Researcher: The target is a translation elongation factor-like protein from a Candidatus Woesearchaeota archaeon.

Target sequence: MDEKELIGVVTHYFDKLGVCIIKLEKDIKIGDKIEFAVQEPFIQEVTSMQVEHKNVNEAKAGQEIGLKSDKQVHENNKVYRA

Starting antibody Fv, numbered sequentially along each chain: VH: QVQLVQSGAEVKKPGASVKVSCKASGYSFRSLEISWVRQAPGQGLEWMGVIAYMYSAEYAQKLQGRVTMTTDTSTSTAYMELRSLRSDDTAVYYCARAYGRTIVVWGQGTTVTVSS VL: DIQMTQSPSSLSASVGDRVTITCRASEDVSNYLSWYQQKPGKAPKLLIYAADNLETGVPSRFSGSGSGTDFTLTISSLQPEDFATYYCQQQYGRDTFGQGTKLEIK

In silico complex, binder last:
């Protein structure tokens, strides 16, 4: 019915920093919209993301990225393209 | 059990740099969040900054521009480099592992002495 | 940054005394406050987290209370091994520590 593109999975959340780590299954770039599949799902735009402690404009499947999430997320939450 | 083992004592001259290492064991590397705290002789604890896995560090305002924190996930090691050393940078430097919002485990400390 | 003010800066007390150390934040930090004990030449040790939770292995004579801006560490019956300096730390914003309270045992 609804087919969502899985782009990655949250592997960790740093609560104080508001930063989540996502292991990517698909490429992503600045400007993409993503949906966090938490208890109350929410969408946000990727306005910044980091790989290895540095800002990047794009990231590839297989990489891990860090970005600030608008709301709290948890390990193993799925992330979809919105 | 989590342990943090720091590199040995350093003696430096003013204007030099120092890089302290902090090797973590007994933990998941994806949950690595290391704070750095220093303590000048006879003084209290001063927070220097924090670095988390994959994400950029946050530094104390007074140290902005002179400090760099990095990690190496392949060796489970965090690093703190302080540049343009002054005599008032003489202190014991601690790495400490935060979990959630709480600092739970402290390294043994690294003494850095800056003298002319 | 959020300023943390501890009182007193130092105190002397006898074994068996009840000791109270306070910590005041310059703004509301909810319950994001920890207490640490530091003995000479040693790294700090966590005693209390989230204002009133006792860390595993810490003796039950230690307790924490408070929320918002005013926090208290209490030692109900002072022991010789409690000679140390105590620090509070807020963890709501960028971490900051109180200036410390040196406890001397008479």
């Amino acid at each position: 019915m609804d087919e969502k593109e899985l782009i990655g999975v949250v592997t960790h959340y740093f609560d104080k920093l508001g930063v989540c780590i996502i292991k990517l299954e698909k490429d992503i770039k600045i400007g993409d919209k993503i949906e966090f599949a938490v208890q109350e799902p929410f969408i946000q735009e990727v306005t910044s993301m980091q790989v290895e402690h540095k800002n990047v404009n794009e990231a590839k499947a297989g990489q891990e990225i860090g970005l600030k999430s608008d709301k709290q997320v948890h390990e193993n939450n799925k992330v979809y393209r919105a | 059990q989590v342990q943090l083992v720091q590199s040995g004592a350093e003696v430096k001259k003013p204007g030099a740099s120092v890089k302290v290492s902090c090797k973590a064991s007994g933990y998941s590397f994806r949950s690595l969040e290391i704070s750095w705290v220093r303590q000048a002789p006879g003084q209290g604890l001063e927070w220097m900054g924090v670095i988390a896995y994959m994400y950029s560090a946050e530094y104390a305002q007074k140290l902005q521009g002179r400090v760099t924190m990095t990690t190496d996930t392949s060796t489970s090691t965090a690093y703190m480099e302080l540049r343009s050393l002054r005599s008032d940078d003489t202190a014991v430097y601690y790495c400490a592992r935060a979990y959630g919002r709480t600092i739970v485990v402290w390294g043994q400390g690294t003494t850095v002495t800056v003298s002319s | 940054d959020i300023q943390m003010t501890q009182s007193p800066s130092s105190l002397s007390a006898s074994v068996g005394d009840r000791v109270t150390i306070t910590c005041r934040a310059s703004e509301d930090v909810s319950n994001y406050l920890s207490w640490y004990q530091q003995k000479p030449g040693k790294a700090p040790k966590l005693l209390i987290y989230a204002a009133d939770n006792l860390e595993t292995g810490v003796p039950s004579r230690f307790s924490g209370s408070g929320s918002g801006t005013d926090f208290t560490l209490t030692i109900s019956s002072l022991q010789p091994e409690d000679f140390a300096t105590y620090y509070c730390q807020q963890q709501y914003g960028r971490d900051t520590f109180g200036q410390g309270t040196k406890l001397e045992i008479k």

Modeller: Every structure and every change in binding here is a computational prediction, with nothing measured.

Researcher: What does VH Y55F, in CDR-H2, do?

Modeller: It ranks far lower than the starting design, our reference. VH Tyr55 lies against target Val19, Gln50, Gly66, Leu67 and Lys68, and its backbone hydrogen-bonds to His53. With phenylalanine, the complex has no reliable predicted arrangement. Only the hydroxyl is removed, which suggests that this partly polar patch favors a ring with a polar tip, though the starting contacts show no bond to that group.

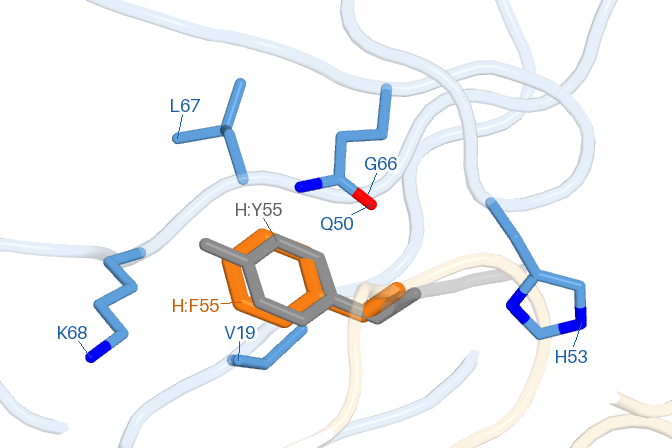
VH Y55F near target Val19, Gln50, His53 and Lys68, with the old side chain gray, the new one orange and target residues blue. Only one of the repeated predictions is pictured each time, with dashes for its possible hydrogen bonds; the text goes by what most predictions agree on, which may be fewer bonds.

Researcher: And VH E33Y, in CDR-H1?

Modeller: Predicted affinity is much lower. VH Glu33 rests against target Phe14, so an aromatic partner might seem suitable, yet the mutant cannot be placed with confidence. The ring may be too bulky, or the carboxylate may matter beyond that packing contact.

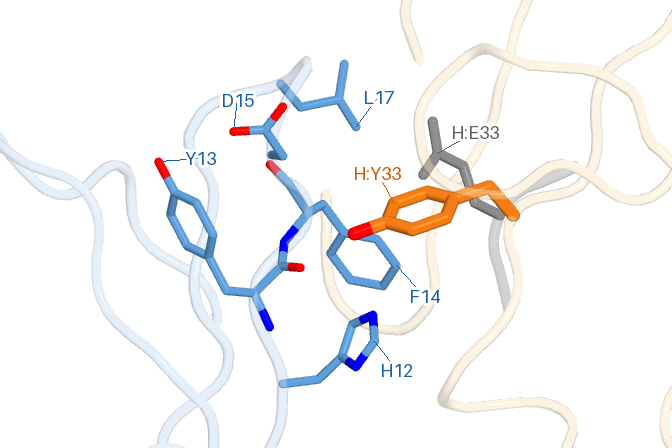
VH E33Y overlaid on the reference pose, near target His12, Phe14, Asp15 and Leu17.

Researcher: What if VH Y55F is paired with VH R101I, in CDR-H3?

Modeller: The pair underperforms badly in silico, with no dependable binding mode. VH Arg101 forms a salt bridge with target Asp15 and leans on Lys16, and isoleucine cannot supply that charge. However, Y55F alone already causes a large drop, so the effect of R101I remains unknown.

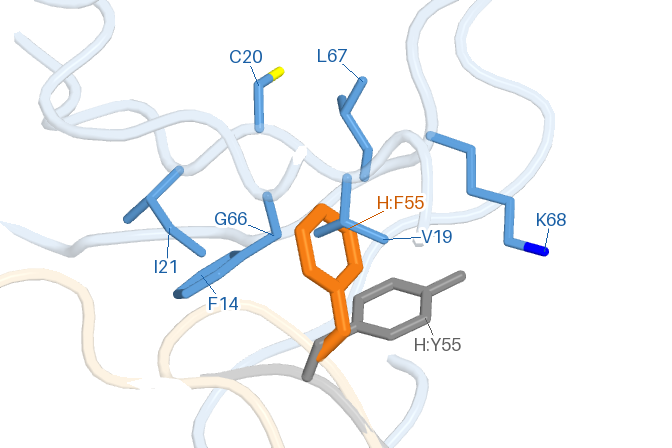
VH Y55F overlaid on the reference pose, near target Val19, Ile21, Leu67 and Lys68.

Researcher: How do VH R30K and L32H fare together in CDR-H1?

Modeller: This mutant ranks higher and becomes the reference. VH Arg30 gives up its salt bridge with target Glu64, while the new Lys30 and His32 only graze target His12 and Phe14, much as Leu32 grazed Phe14. Some packing by VH Ser31, Tyr53 and Met54 also goes. The gain may be indirect: VH Glu33 now packs against target Lys16 and hydrogen-bonds to the backbone of Lys16 and Leu17. Neither mutation can be credited separately.

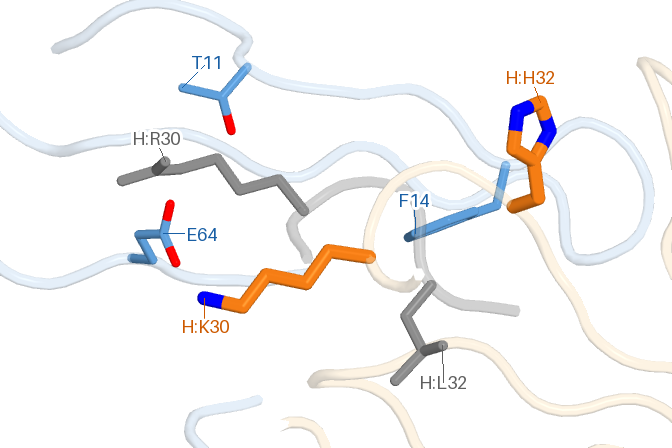
VH R30K and L32H near target Thr11, Phe14 and Glu64.

Researcher: What about VH M54R with Y55Q?

Modeller: The modelled interface deteriorates severely. In the reference, VH Met54 nestles against target Ile21, Val51 and Glu64, with main-chain bonding to His53, and VH Tyr55 covers the adjoining strand surface. The mutant finds no convincing position. Putting a charge beside hydrophobic residues and removing a broad ring could each be costly.

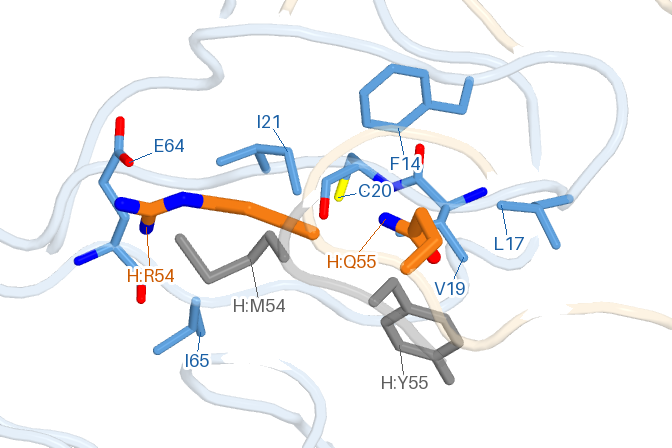
VH M54R and Y55Q overlaid on the reference pose, near target Val19, Ile21, Glu64 and Ile65.

Researcher: And VH S31E with V50W?

Modeller: These are predicted to destabilize the complex greatly. VH Ser31 hydrogen-bonds through its backbone to target His12, and VH Val50, in CDR-H2, sits against target Lys16 and Leu17. The mutant's placement is too uncertain to give new contacts. Tryptophan may crowd that target loop, but the added negative charge could also contribute.

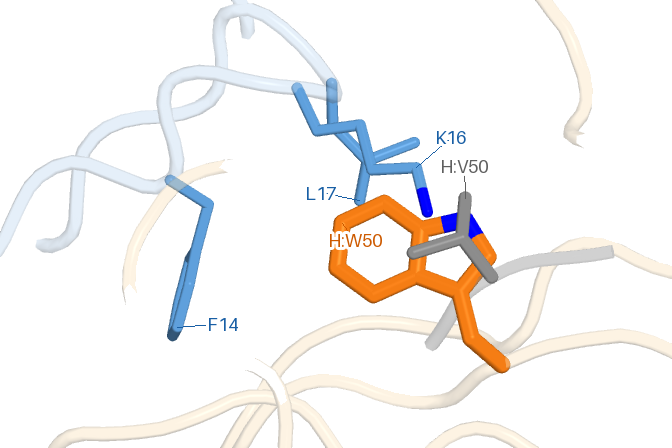
VH V50W near target Phe14, Lys16 and Leu17.

Researcher: What happens with VH A52N and VL Q91S?

Modeller: The mutant outperforms the reference in silico, so both mutations carry forward. VH Asn52 keeps alanine's packing against target Phe14 and adds a hydrogen bond from its backbone to His53. In CDR-L3, VL Gln91 only brushed target Lys16, whereas Ser91 bonds to it through the backbone. VH Tyr55 gains contact with target Leu67 but loses its bond to His53, and VH Glu33 trades its bond to Leu17 for packing. Since the new bonds use main-chain atoms, the side chains may help by settling the loops, in unknown shares.

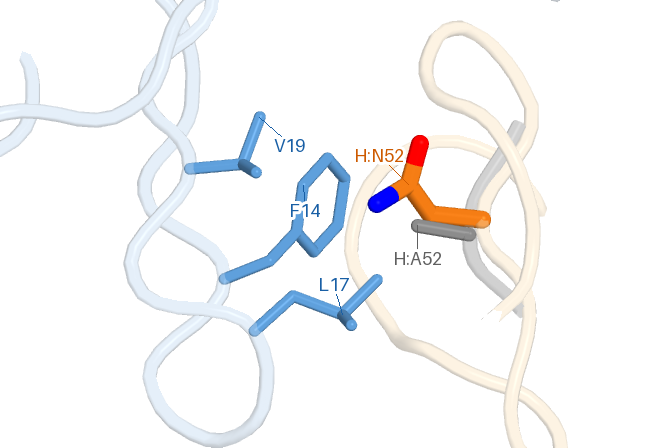
VH A52N near target Phe14, Leu17 and Val19.

Researcher: How does CDR-H3 take VH G100D with R101Y?

Modeller: Predicted affinity falls sharply. VH position 100 has no lasting contact with the target as either residue. VH Tyr101 still packs against target Asp15 and hydrogen-bonds to it, and it removes arginine's like-charge approach to Lys16, but the salt bridge is gone. That loss may outweigh the relief, or replacing a flexible glycine may strain the loop.

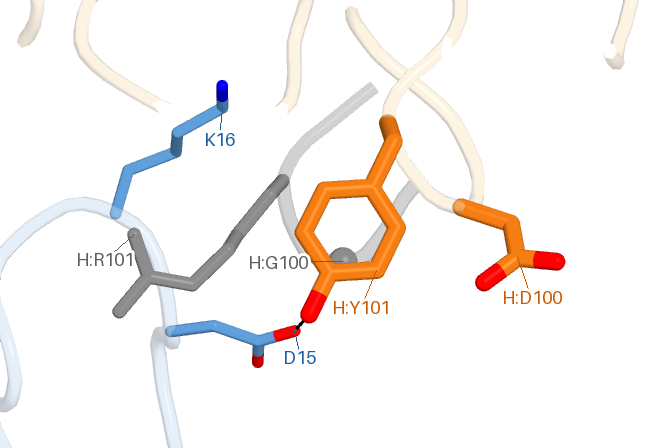
VH G100D and R101Y near target Asp15 and Lys16.

Researcher: What does VH Y55K give?

Modeller: A far lower rank, and no trustworthy pose. Lysine probably cannot reproduce tyrosine's flat coverage of target Val19, Gly66 and Leu67, and it would bring a positive charge near target Lys68. Taken with Y55F, this suggests that both the ring and its hydroxyl matter.

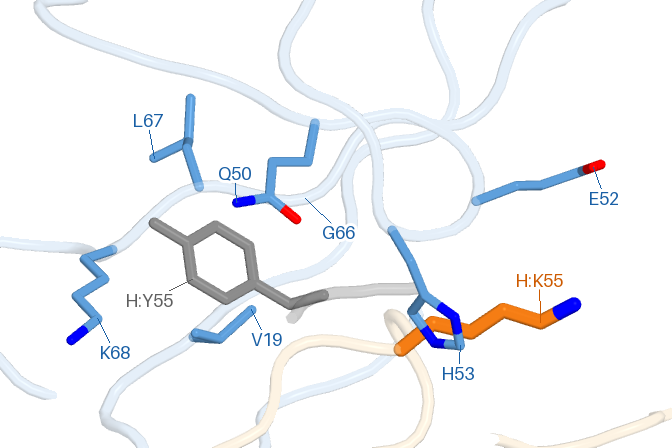
VH Y55K overlaid on the reference pose, near target Val19, Gln50, Gly66 and Lys68.

Researcher: And reversing a charge with VH E33R?

Modeller: It underperforms by a wide margin in silico. VH Glu33 touches target Phe14 and Leu17 in the reference, while the arginine mutant has no credible placement. Like tyrosine, arginine is larger and lacks a carboxylate to accept bonds from the target loop's backbone, which could explain both results. It might also repel target Lys16.

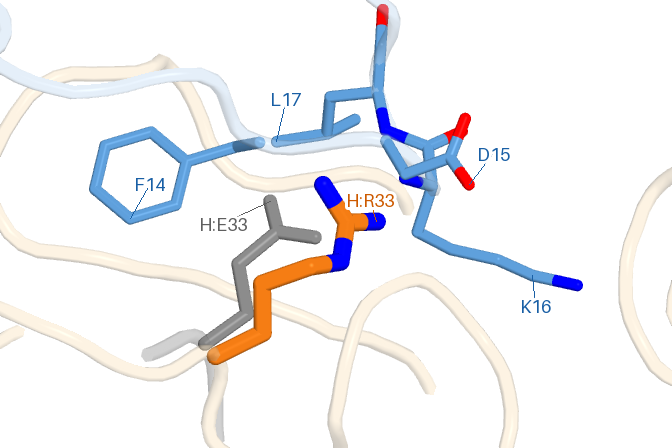
VH E33R overlaid on the reference pose, near target Phe14, Asp15, Lys16 and Leu17.

Researcher: What about VH S31K?

Modeller: The modelled interface improves, making this the new reference. VH Ser31 only skimmed target His12 and Phe14. VH Lys31 packs along His12, hydrogen-bonds to it through the backbone and reaches target Glu75 for a salt bridge, although VH Tyr53 loses its contact with His12. A long chain with a positive tip appears to suit this spot. That also fits the poor showing of the mutant containing S31E, without proving its cause.

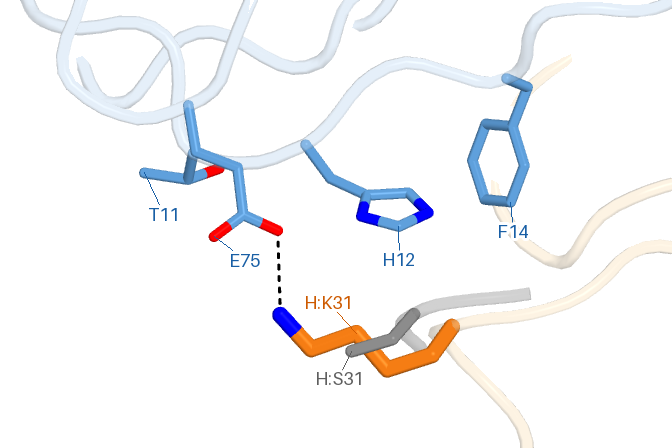
VH S31K near target Thr11, His12, Phe14 and Glu75.

Researcher: Does the extra methylene in VH N52Q change anything?

Modeller: Predicted affinity is far lower. VH Gln52 still touches target Phe14 but lacks asparagine's backbone bond to His53, and VH Met54 loses its main-chain pairing with target Glu52. New interactions, including a salt bridge from VH Glu58 to target Lys68, do not compensate. The longer side chain seems to shift CDR-H2 out of its best fit.

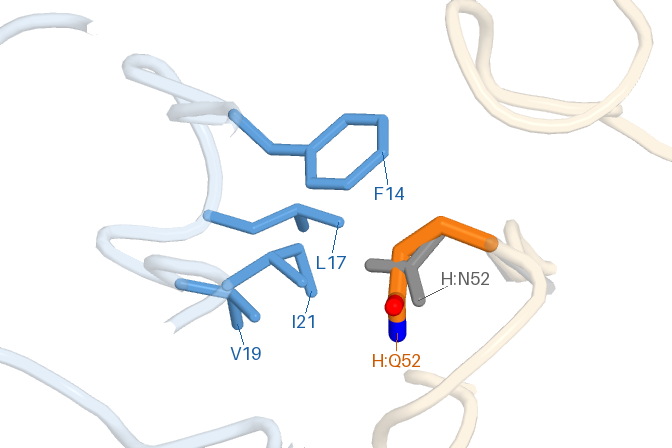
VH N52Q near target Phe14, Leu17, Val19 and Ile21.

Researcher: How about VH V50R together with Y55F?

Modeller: That combination is predicted to destabilize the complex strongly, leaving its geometry unresolved. Arginine would put a long, charged group where VH Val50 meets hydrophobic target Leu17. But Y55F was very damaging by itself earlier, so this says little about position 50.

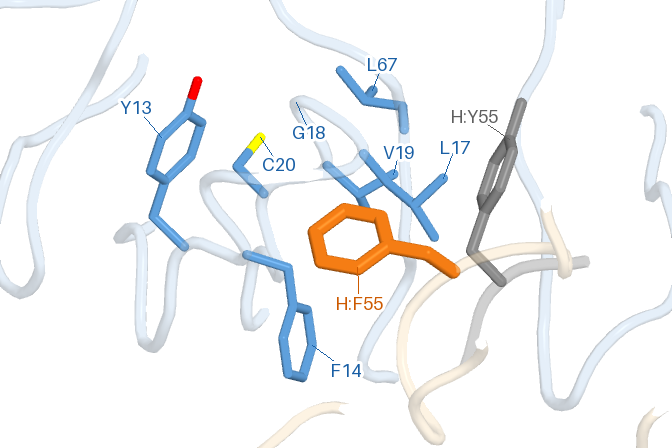
VH Y55F overlaid on the reference pose, near target Phe14, Leu17, Val19 and Leu67.

Researcher: And a hydrophobic residue, with VH N52M?

Modeller: It ranks lower, though the drop is smaller than with glutamine. VH Met52 spreads across target Phe14, Leu17, Val19 and Ile21, yet the backbone bond to His53 disappears, as does the salt bridge from VH Arg101 to target Asp15. The added packing may soften the loss, but both longer residues appear to disturb the loop's positioning.

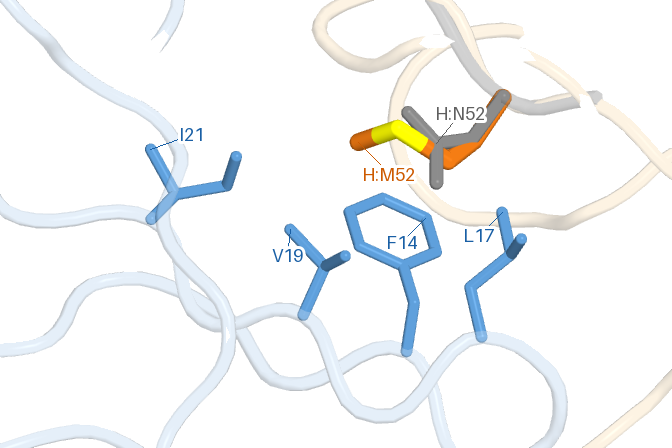
VH N52M near target Phe14, Leu17, Val19 and Ile21.

Researcher: What do VH M54W and S56T do?

Modeller: The modelled interface deteriorates markedly. VH Thr56 preserves serine's hydrogen bonds to target Gln50. VH Trp54 keeps contact with target Ile21, Glu64 and Ile65, but loses Val51 and the backbone-to-backbone pairing with Glu52 and His53, retaining only a different bond to His53. Neighboring VH Ile51, Tyr53 and Tyr55 lose contacts too. Tryptophan's bulk is the likelier cause, though the mutations are not separated.

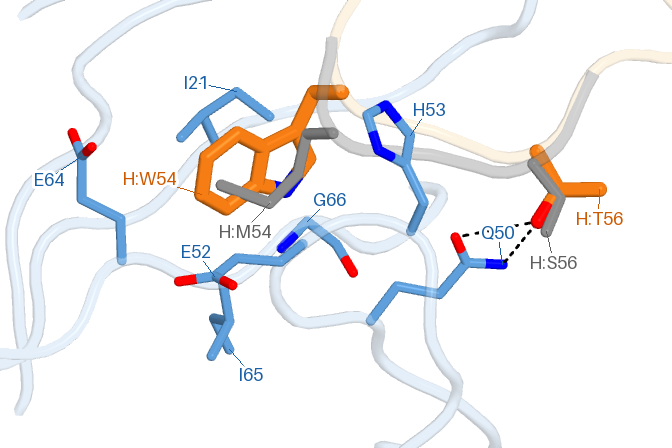
VH M54W and S56T near target Ile21, Gln50, Glu52, His53 and Glu64.

Researcher: What is the outcome of VH A98L, in CDR-H3?

Modeller: Predicted affinity is higher, and this mutant takes over as the reference. VH Ala98 made no persistent contact, whereas leucine reaches target Lys16, presumably lying against its hydrocarbon stem. VH Glu33 regains its bonds to the backbone of target Lys16 and Leu17, while VH Tyr53 loses a bond to target Glu64. Those Glu33 bonds also appear with N52M, so the leucine packing may be what makes the difference.

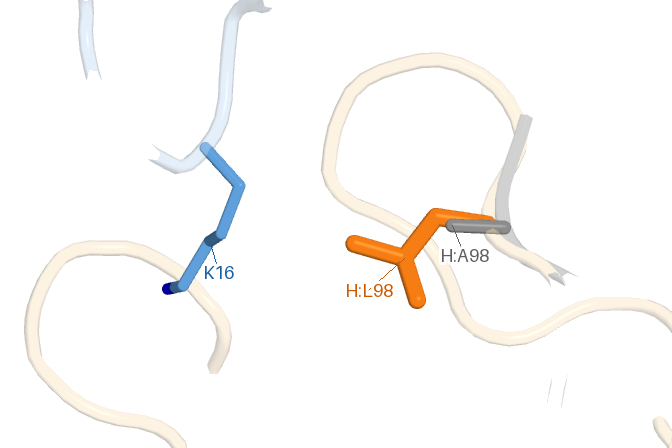
VH A98L beside target Lys16.

Researcher: And VH N52Q combined with VL D95H?

Modeller: It ranks far below the reference, with no well-defined complex. VH Asn52 contacts target Phe14 and His53, and VL Asp95, in CDR-L3, forms a salt bridge with target Lys16 that histidine could not maintain. Since N52Q alone was already very costly, the contribution of D95H is uncertain.

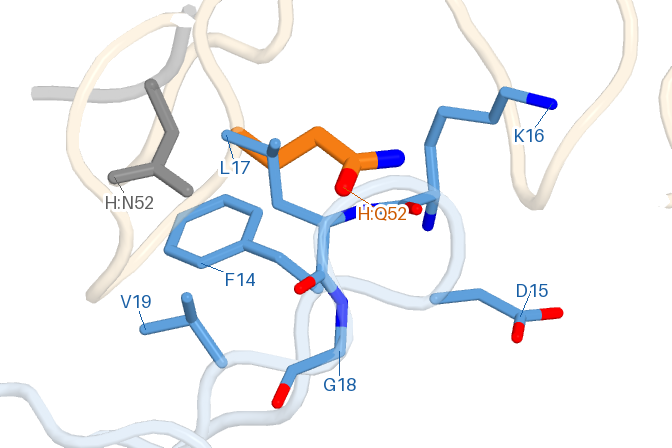
VH N52Q overlaid on the reference pose, near target Phe14, Lys16, Leu17 and Val19.

Researcher: Which design is best overall?

Modeller: The one carrying VH R30K, S31K, L32H, A52N and A98L, plus VL Q91S. It ranks far higher than the start, and its interface is predicted with confidence.

Final sequence: VH: QVQLVQSGAEVKKPGASVKVSCKASGYSFKKHEISWVRQAPGQGLEWMGVINYMYSAEYAQKLQGRVTMTTDTSTSTAYMELRSLRSDDTAVYYCARLYGRTIVVWGQGTTVTVSS VL: DIQMTQSPSSLSASVGDRVTITCRASEDVSNYLSWYQQKPGKAPKLLIYAADNLETGVPSRFSGSGSGTDFTLTISSLQPEDFATYYCQQSYGRDTFGQGTKLEIK

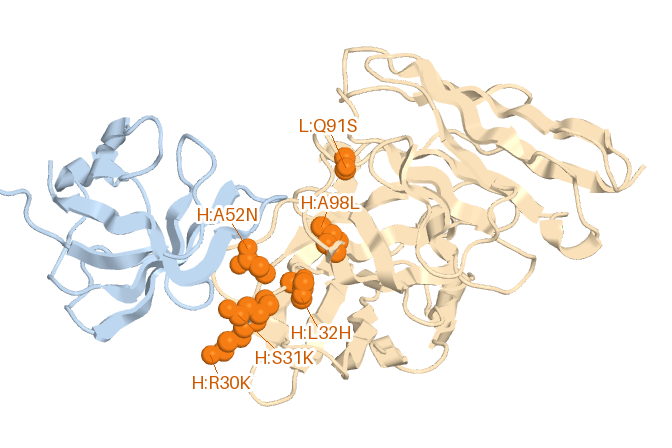
The whole final complex, with the target pale blue, the binder pale orange and side chains that differ from the start as orange spheres.

Researcher: So what does this target want from a binder?

Modeller: The predictions favor a closely fitted CDR-H2 against the target's strands and its loop from Gln50 to His53. That means a compact asparagine at VH 52 by target Phe14, a flexible methionine at VH 54 over Ile21 and Val51, and serine at VH 56 bonding to Gln50. VH 55 favors tyrosine, which covers target Val19 and Gly66 to Lys68 and, in the final model, hydrogen-bonds to Ser48.

They also favor surrounding target Lys16: VH Glu33 bonds to its backbone, VH Val50 and Leu98 pack against it, VL Ser91 and Gly93 offer backbone bonds, and VL Asp95 pairs with its charge. VH Arg101 complements the neighboring Asp15. Lysine suits VH 31 along target His12, though its salt bridge to Glu75 does not persist in the final model.

The clearest things to avoid are losing the ring or hydroxyl of VH Tyr55, putting a larger aromatic or positive residue at VH 33, and lengthening VH 52. Bulk at VH 50 or 54 and loss of charge at VH 101 or VL 95 also look unfavorable, but that evidence comes only from combined mutations.